# Nanobody replacements against a DUF2794 domain-containing protein

The target is a DUF2794 domain-containing protein from Alphaproteobacteria.

Target sequence: MQLIKSKAINYNDKDKVFFSKKELQIILQLYSKQVSCGTCRDYSIDNIKKKAVFSFFKSTFDKPLFQIEKKKDAKNILSFQFNLTYKQKIIETNVSITKILRRLDKRFEFFNKNKKG

Starting nanobody, numbered sequentially along the chain: QVQLQESGGGLVQPGGSLRLSCAASGRISGIIIPSWFRQAPGKEREFVAVAIFEFGVDFYADSVQGRFTVSRDDAKNTVYLQMNSLKPEDTAVYYCAIPFRMSPNSFKRYWGQGTQVTVSA

Folding the sequences together gives this model.
Amino acid sequence: MQLIKSKAINYNDKDKVFFSKKELQIILQLYSKQVSCGTCRDYSIDNIKKKAVFSFFKSTFDKPLFQIEKKKDAKNILSFQFNLTYKQKIIETNVSITKILRRLDKRFEFFNKNKKG
Amino acid sequence: QVQLQESGGGLVQPGGSLRLSCAASGRISGIIIPSWFRQAPGKEREFVAVAIFEFGVDFYADSVQGRFTVSRDDAKNTVYLQMNSLKPEDTAVYYCAIPFRMSPNSFKRYWGQGTQVTVSA
Repeated sequence: MQLIKSKAINYNDKDKVFFSKKELQIILQLYSKQVSCGTCRDYSIDNIKKKAVFSFFKSTFDKPLFQIEKKKDAKNILSFQFNLTYKQKIIETNVSITKILRRLDKRFEFFNKNKKG
Repeated sequence: QVQLQESGGGLVQPGGSLRLSCAASGRISGIIIPSWFRQAPGKEREFVAVAIFEFGVDFYADSVQGRFTVSRDDAKNTVYLQMNSLKPEDTAVYYCAIPFRMSPNSFKRYWGQGTQVTVSA
């Protein structure tokens, strides 16, 4: 039984959205920082029909603390937009993942200053 | 139920190399995103590396970037962590982990029991 398996992504669905390699690298850099300081213990990466979602978790069995969603831009189907979500609510939308990550980094800084412990 | 078993840990001098293996048993379908974490005594478990082989993505924590490499052997259902240029700071129990999405709102991460890596000064 093959446990660790390379499964082909369904390349026939042009509506599928994926994070790019560069996008995943900068998201994971921020995740690694938050693991090192104890804010996050886990993550998930999901490719759900019309969007890609990276989720940051305080613990494995909680709902996500933050999420970054990538989807096609409603105004320009050749480009993408990103949503930053805090506890299931979109708190920022931008076409620039760099601006989303700067905002998220600031929110982690605020969250960490208010953390007991 | 999925079971993960790490192996290949041991005692090594600074500058040395080790290759850890993560062998998996059990039934999982879908995309597998193997990760490596480590935990030094008295510290929180920290992220080391992740590979998303289907996308050609691998990512490493800054502390191991350029020294560690994730690879796989599909015939053996095994993921590897090649650790080169080891430092005393790399001393830890190393865990492999595989996330599994159970539903849209829940996932489970399977963990191995760990393998000890000791880099003696």

Every structure and outcome here is a prediction, and none comes from measurement.

## I98F

With I98F in CDR3, the mutant ranks worse than the start. Binder Ile98 only grazes target Leu3, and with phenylalanine the model finds no reliable placement. The ring may be too bulky here.

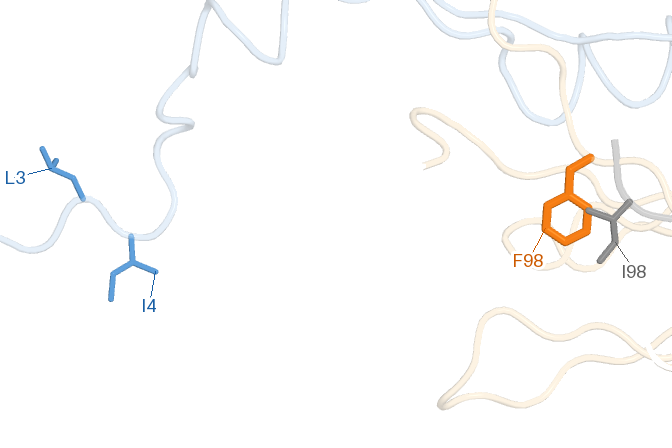
I98F near target Leu3 and Ile4, with the old side chain gray, the new one orange and target residues blue. In every panel, a dashed line is a polar contact in that particular model; only those that persist from model to model count as bonds in the text.

## E54A/F55M/F107Y

E54A/F55M/F107Y scores level with the start. The binder repositions, and in CDR2, Ala54 only brushes target Ala8 and Ile9, while Met55 trades target Ile9 and Phe18 for Leu24. In CDR3, Tyr107 keeps the aromatic contact with target Phe57.

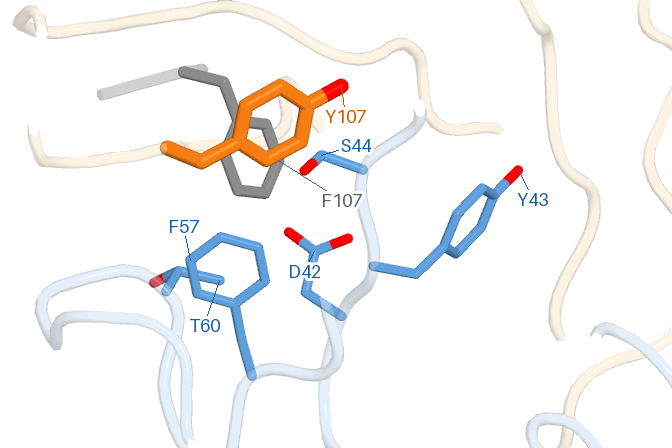
F107Y beside target Asp42, Ser44 and Phe57.

## G26V

G26V in CDR1 leaves computed binding about the same. Gly26 skims target Met1, and valine finds no lasting partner. The binder moves and loses contacts with target Leu3 and Ile4, which suggests these matter little.

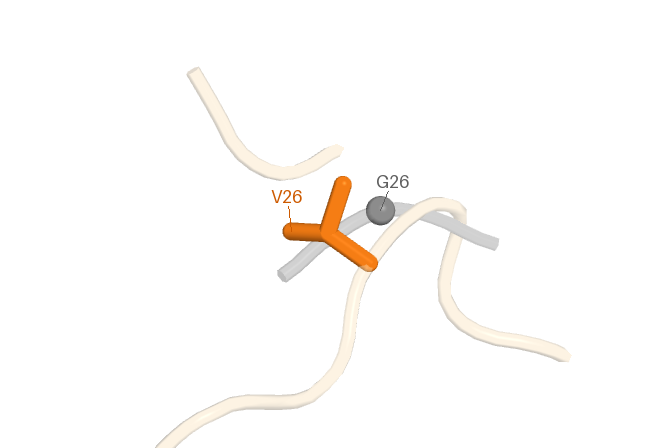
G26V, with no target residue close enough to draw.

## I32N/F55W/F107L

The calculation has no real preference between I32N/F55W/F107L and the start. The original side chains touch target Ile4, Ile9, Phe18, Asp42 and Phe57, but the mutant's placement is too uncertain to say what survives.

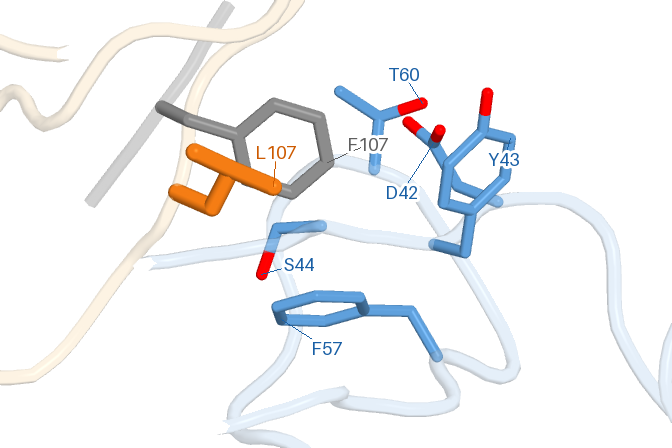
F107L near target Asp42, Ser44 and Phe57.

## F55I

F55I alone also ranks about even. Isoleucine gives up the ring's contacts with target Ile9 and Phe18 and hardly reaches Leu24. The binder resettles with its Phe100 against target Met1, perhaps offsetting the loss.

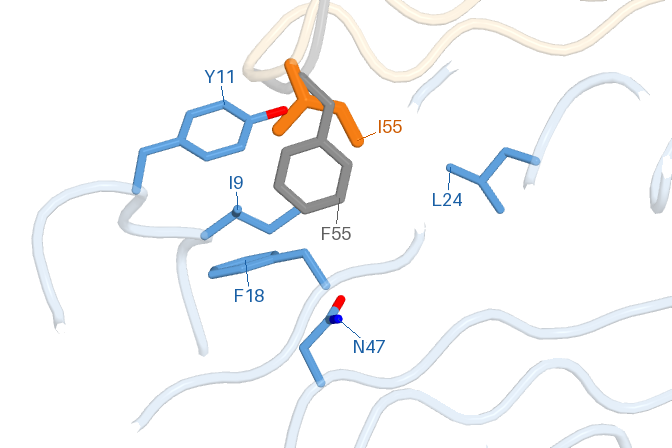
F55I among target Ile9, Phe18 and Leu24.

## R27K/R101Y/F107M

Computed binding goes down with R27K/R101Y/F107M, and the complex cannot be modelled reliably. Binder Arg101 hydrogen-bonds to target Ser44 and forms a salt bridge with Asp46. Neutral tyrosine cannot supply that charge, a plausible cost, though the other replacements may contribute.

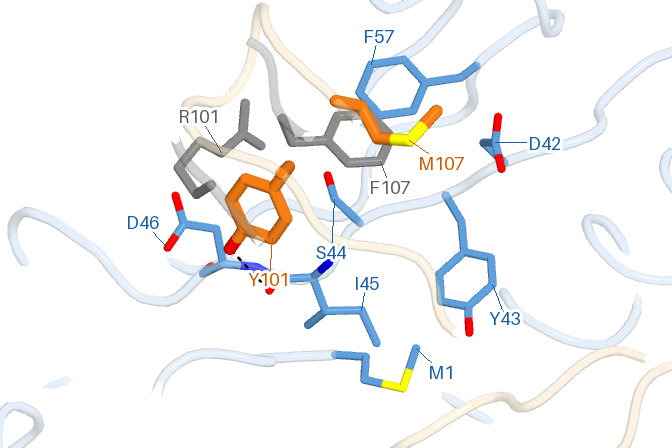
F107M and R101Y near target Asp42, Ser44, Asp46 and Phe57.

## G26S/F55L/F59I

G26S/F55L/F59I scores much like the start, which remains the best design so far. In a shifted arrangement, Leu55 touches target Ile9 and Tyr11, and Ile59 keeps a hydrophobic contact with target Leu28. Ser26 has no steady partner, and binder Ser35 loses its hydrogen bond to target Tyr43.

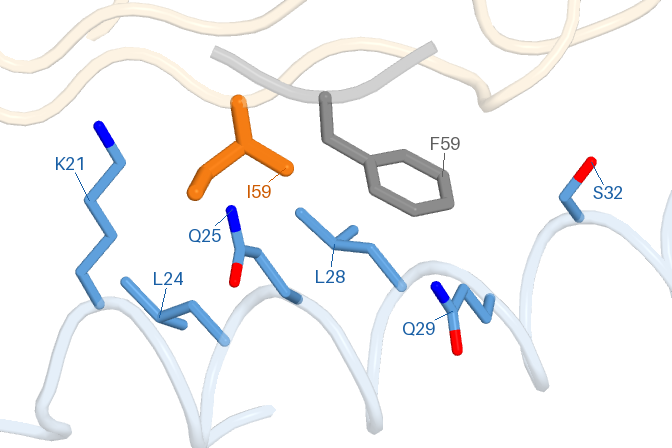
F59I beside target Gln25, Leu28, Gln29 and Ser32.

## I31G/F55Y/K108F

I31G/F55Y/K108F is more likely to bind, by the model, and becomes the best design so far. Tyr55 retains target Ile9 and Phe18, adds Phe19 and Leu24, and hydrogen-bonds to Asn47. A ring with a polar tip suits such a hydrophobic patch with a polar edge.

In CDR3, Phe108 reaches target Thr60 and Phe61, where lysine had no steady contact. In CDR1, Gly31 gives up isoleucine's contact with target Ile9. The gain cannot be assigned to any single replacement.

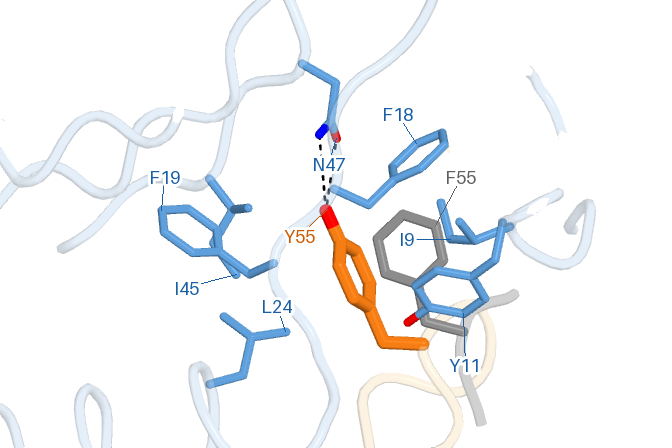
F55Y among target Ile9, Phe18, Phe19, Leu24 and Asn47.

## G56D/V57F/F107K

Computed binding goes up with G56D/V57F/F107K, so these replacements are carried forward too. Gly56 only grazed target Lys21, whereas Asp56 pairs with its positive charge and hydrogen-bonds to it through the backbone. Binder Phe57 extends valine's contact with Lys21 along the target helix to Leu24, Gln25 and Leu28.

Lys107 lets go of target Ser44 and Phe57, so the benefit probably comes from CDR2.

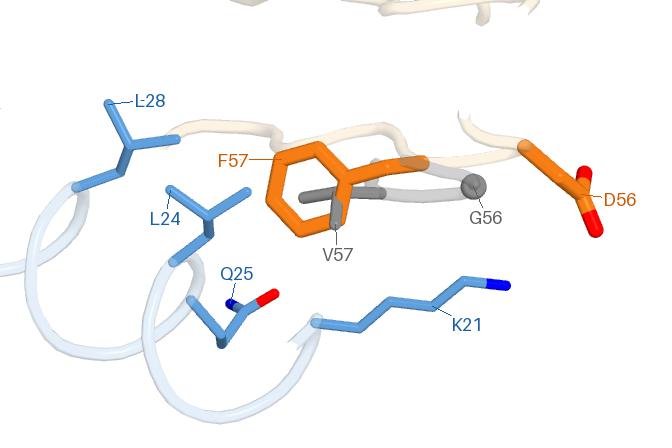
V57F and G56D against target Lys21, Leu24, Gln25 and Leu28.

## Y55L/F57L/K107L

Y55L/F57L/K107L ranks far worse than the best design so far and has no dependable placement. Leucine cannot make Tyr55's hydrogen bond to target Asn47, and it offers the helix less surface than binder Phe57. Leu55 was tolerated earlier, so context or the combined loss of rings may be responsible.

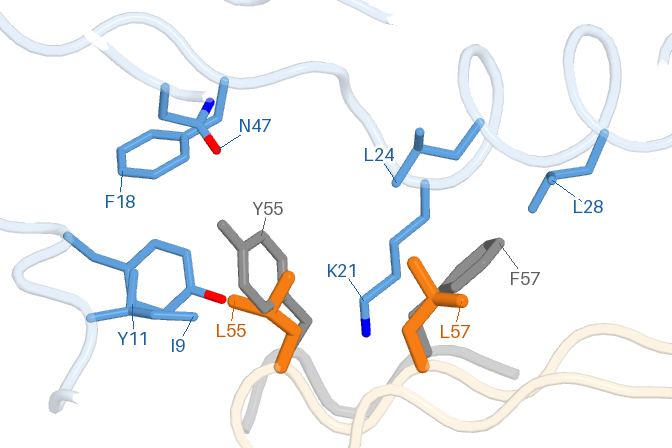
Y55L and F57L laid onto the earlier design's pose, near target Ile9, Phe18, Leu24, Leu28 and Asn47.

## F108I

The calculation disfavors F108I. By this stage, binder Phe108 has no steady target contact, and isoleucine makes none either. The binder moves, but the contacts do not explain the drop.

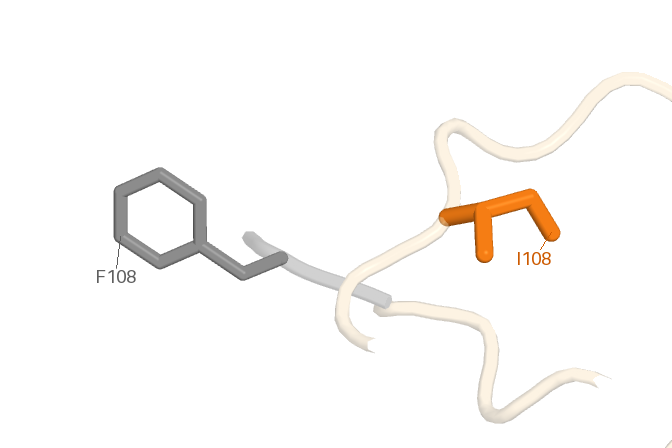
F108I with the old binder laid onto the new pose and no target residue close enough to draw.

## S35F/F57H/F59R

S35F/F57H/F59R scores far below the best design so far, and the model cannot settle on a complex. Phe35 cannot keep serine's hydrogen bond to target Tyr43. Histidine and arginine are also more polar than the phenylalanines they replace, probably a poor match for target Leu24 and Leu28.

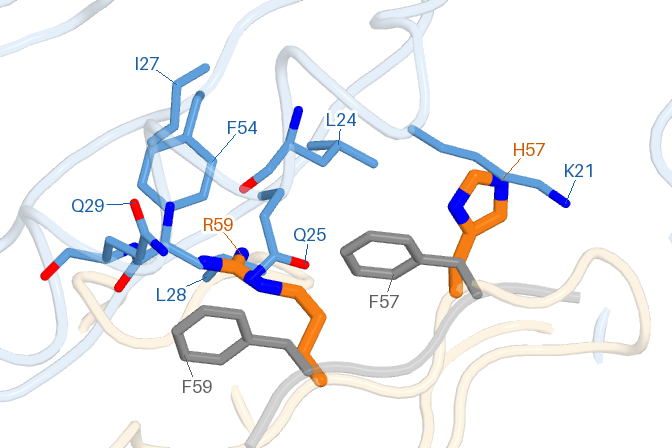
F57H and F59R laid onto the earlier design's pose, near target Lys21, Leu24, Gln25 and Leu28.

## P34Y/Y55V/F108L

Computed binding falls sharply with P34Y/Y55V/F108L. Val55 just reaches target Lys21, abandoning tyrosine's contacts with Ile9, Phe18 and Asn47. The binder shifts, and its Arg101 loses the salt bridge to target Asp46. Neither Tyr34 nor Leu108 holds the target, though either could alter loop shape.

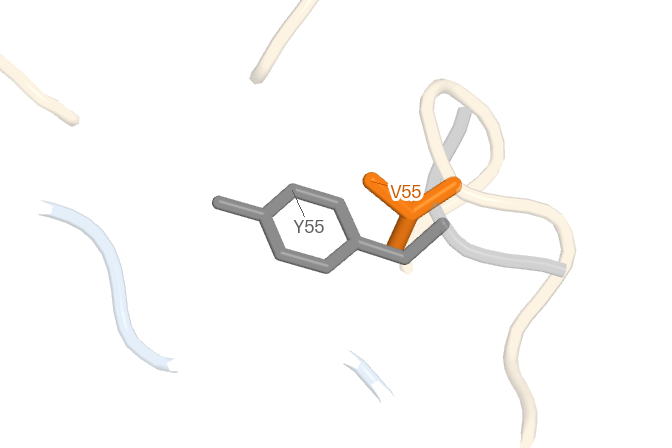
Y55V with the old binder laid onto the new pose and no target residue close enough to draw.

## S35R/D56S/F59Y

By the model, S35R/D56S/F59Y is much less likely to bind, and its placement is uncertain. Ser56 lacks the charge that paired with target Lys21, while a long arginine may not fit where Ser35 met target Tyr43. The effect of Tyr59's added hydroxyl cannot be separated from these.

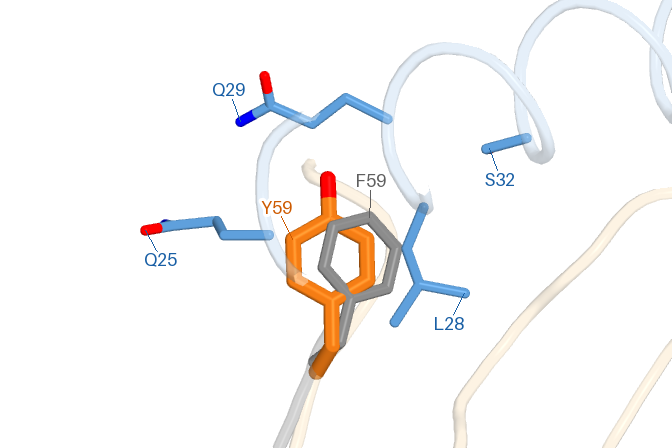
F59Y beside target Gln25, Leu28, Gln29 and Ser32.

## F57G/F59W/I98F

F57G/F59W/I98F ranks worse. Gly57 leaves the target helix almost untouched, and as the binder shifts, Trp59 takes over Lys21, Leu24, Gln25 and Leu28 but leaves Gln29 and Ser32. One large ring may only partly substitute for the pair, although Phe98, which was unfavorable alone, clouds the comparison.

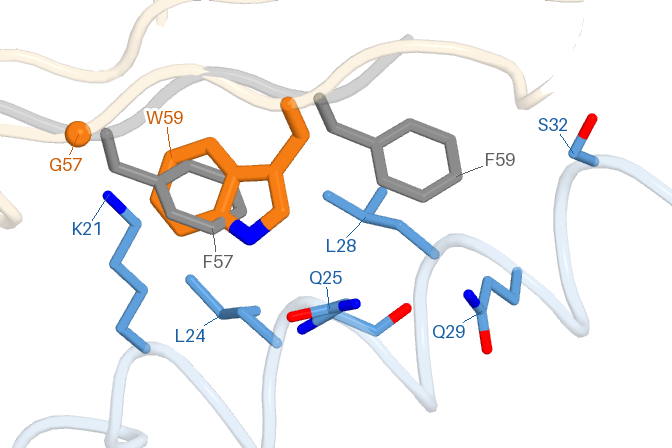
F59W and F57G along target Lys21, Leu24, Gln25 and Leu28.

## I32F/F57S/F59S

The calculation strongly disfavors I32F/F57S/F59S and yields no trustworthy complex. Binder Ile32 has no steady contact to lose, but Phe57 and Phe59 cover the target helix from Lys21 to Ser32. Small, polar serines would probably leave its leucines exposed.

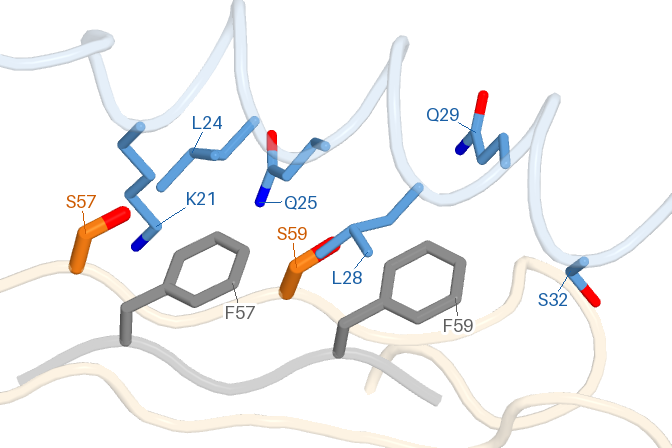
F59S and F57S facing target Leu24, Gln25, Leu28 and Gln29.

## P99F

P99F in CDR3 scores above the best design so far and is kept. Proline had no lasting contact, while phenylalanine lies against Asp42 and Tyr43 on a target strand. The binder adjusts, bringing its Ile33 onto Tyr43 and letting framework Trp111 hydrogen-bond to Asp42.

Binder Arg101 loses its salt bridge to target Asp46, apparently an affordable trade. Both the added ring and release from proline's backbone constraint could help.

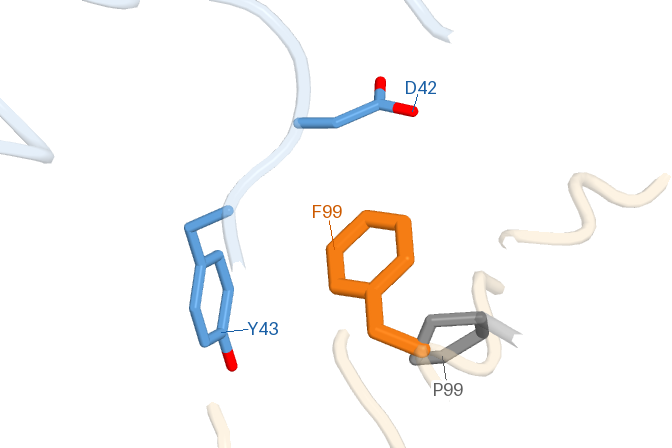
P99F against target Asp42 and Tyr43.

## I28L/I33V/F99V

I28L/I33V/F99V ranks far worse. Val99 only skims target Tyr43 and Ser44, Val33 loses target Ile45, and position 28 still has no steady partner. As the binder moves, its Met102 and Trp111 lose hydrogen bonds to target Asp46 and Asp42. The shorter side chains seem unable to fill the space along this strand.

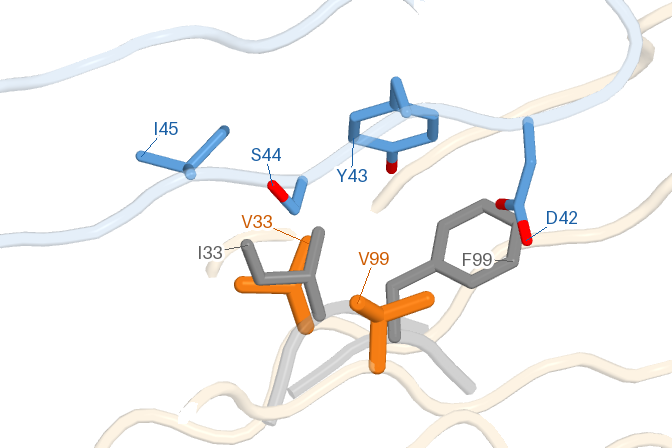
F99V and I33V near target Asp42, Tyr43, Ser44 and Ile45.

## What the predictions favor

The best design overall carries I31G/F55Y/G56D/V57F/P99F/F107K/K108F. It ranks far better than the start, and its interface is predicted with confidence.

Final sequence: QVQLQESGGGLVQPGGSLRLSCAASGRISGGIIPSWFRQAPGKEREFVAVAIFEYDFDFYADSVQGRFTVSRDDAKNTVYLQMNSLKPEDTAVYYCAIFFRMSPNSKFRYWGQGTQVTVSA

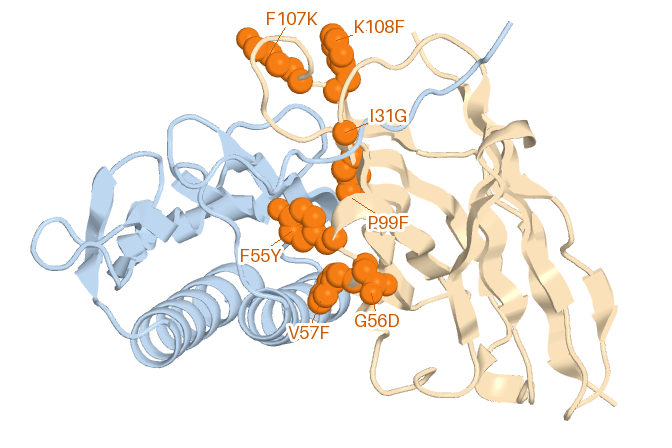
The final complex, with the target pale blue, the binder pale orange and side chains that differ from the start as orange spheres.

In CDR2, the predictions favor aromatic coverage: Tyr55 against target Ile9, Phe18 and Leu24, and Phe57 and Phe59 along the helix around Leu24 and Leu28. Asp56 supplies a negative charge beside target Lys21, although the final model retains only its backbone hydrogen bond. Framework Phe37 and Phe47 continue the cover over target Tyr31 and Val35.

Along the target strand, the model favors a ring at binder position 99, the clearest gain from a single replacement. It is supported by hydrophobic Ile33 and a small Ser35 that hydrogen-bonds to target Tyr43. Binder Arg109 and Trp111 meet target Asp42 with a salt bridge and a hydrogen bond, respectively.

The calculations argue against phenylalanine at binder position 98 and isoleucine at 108. With less certainty, because these replacements came in groups, they also discourage bulk at 35, small or polar residues at 57 and 59, and shorter side chains at 33, 55 and 99.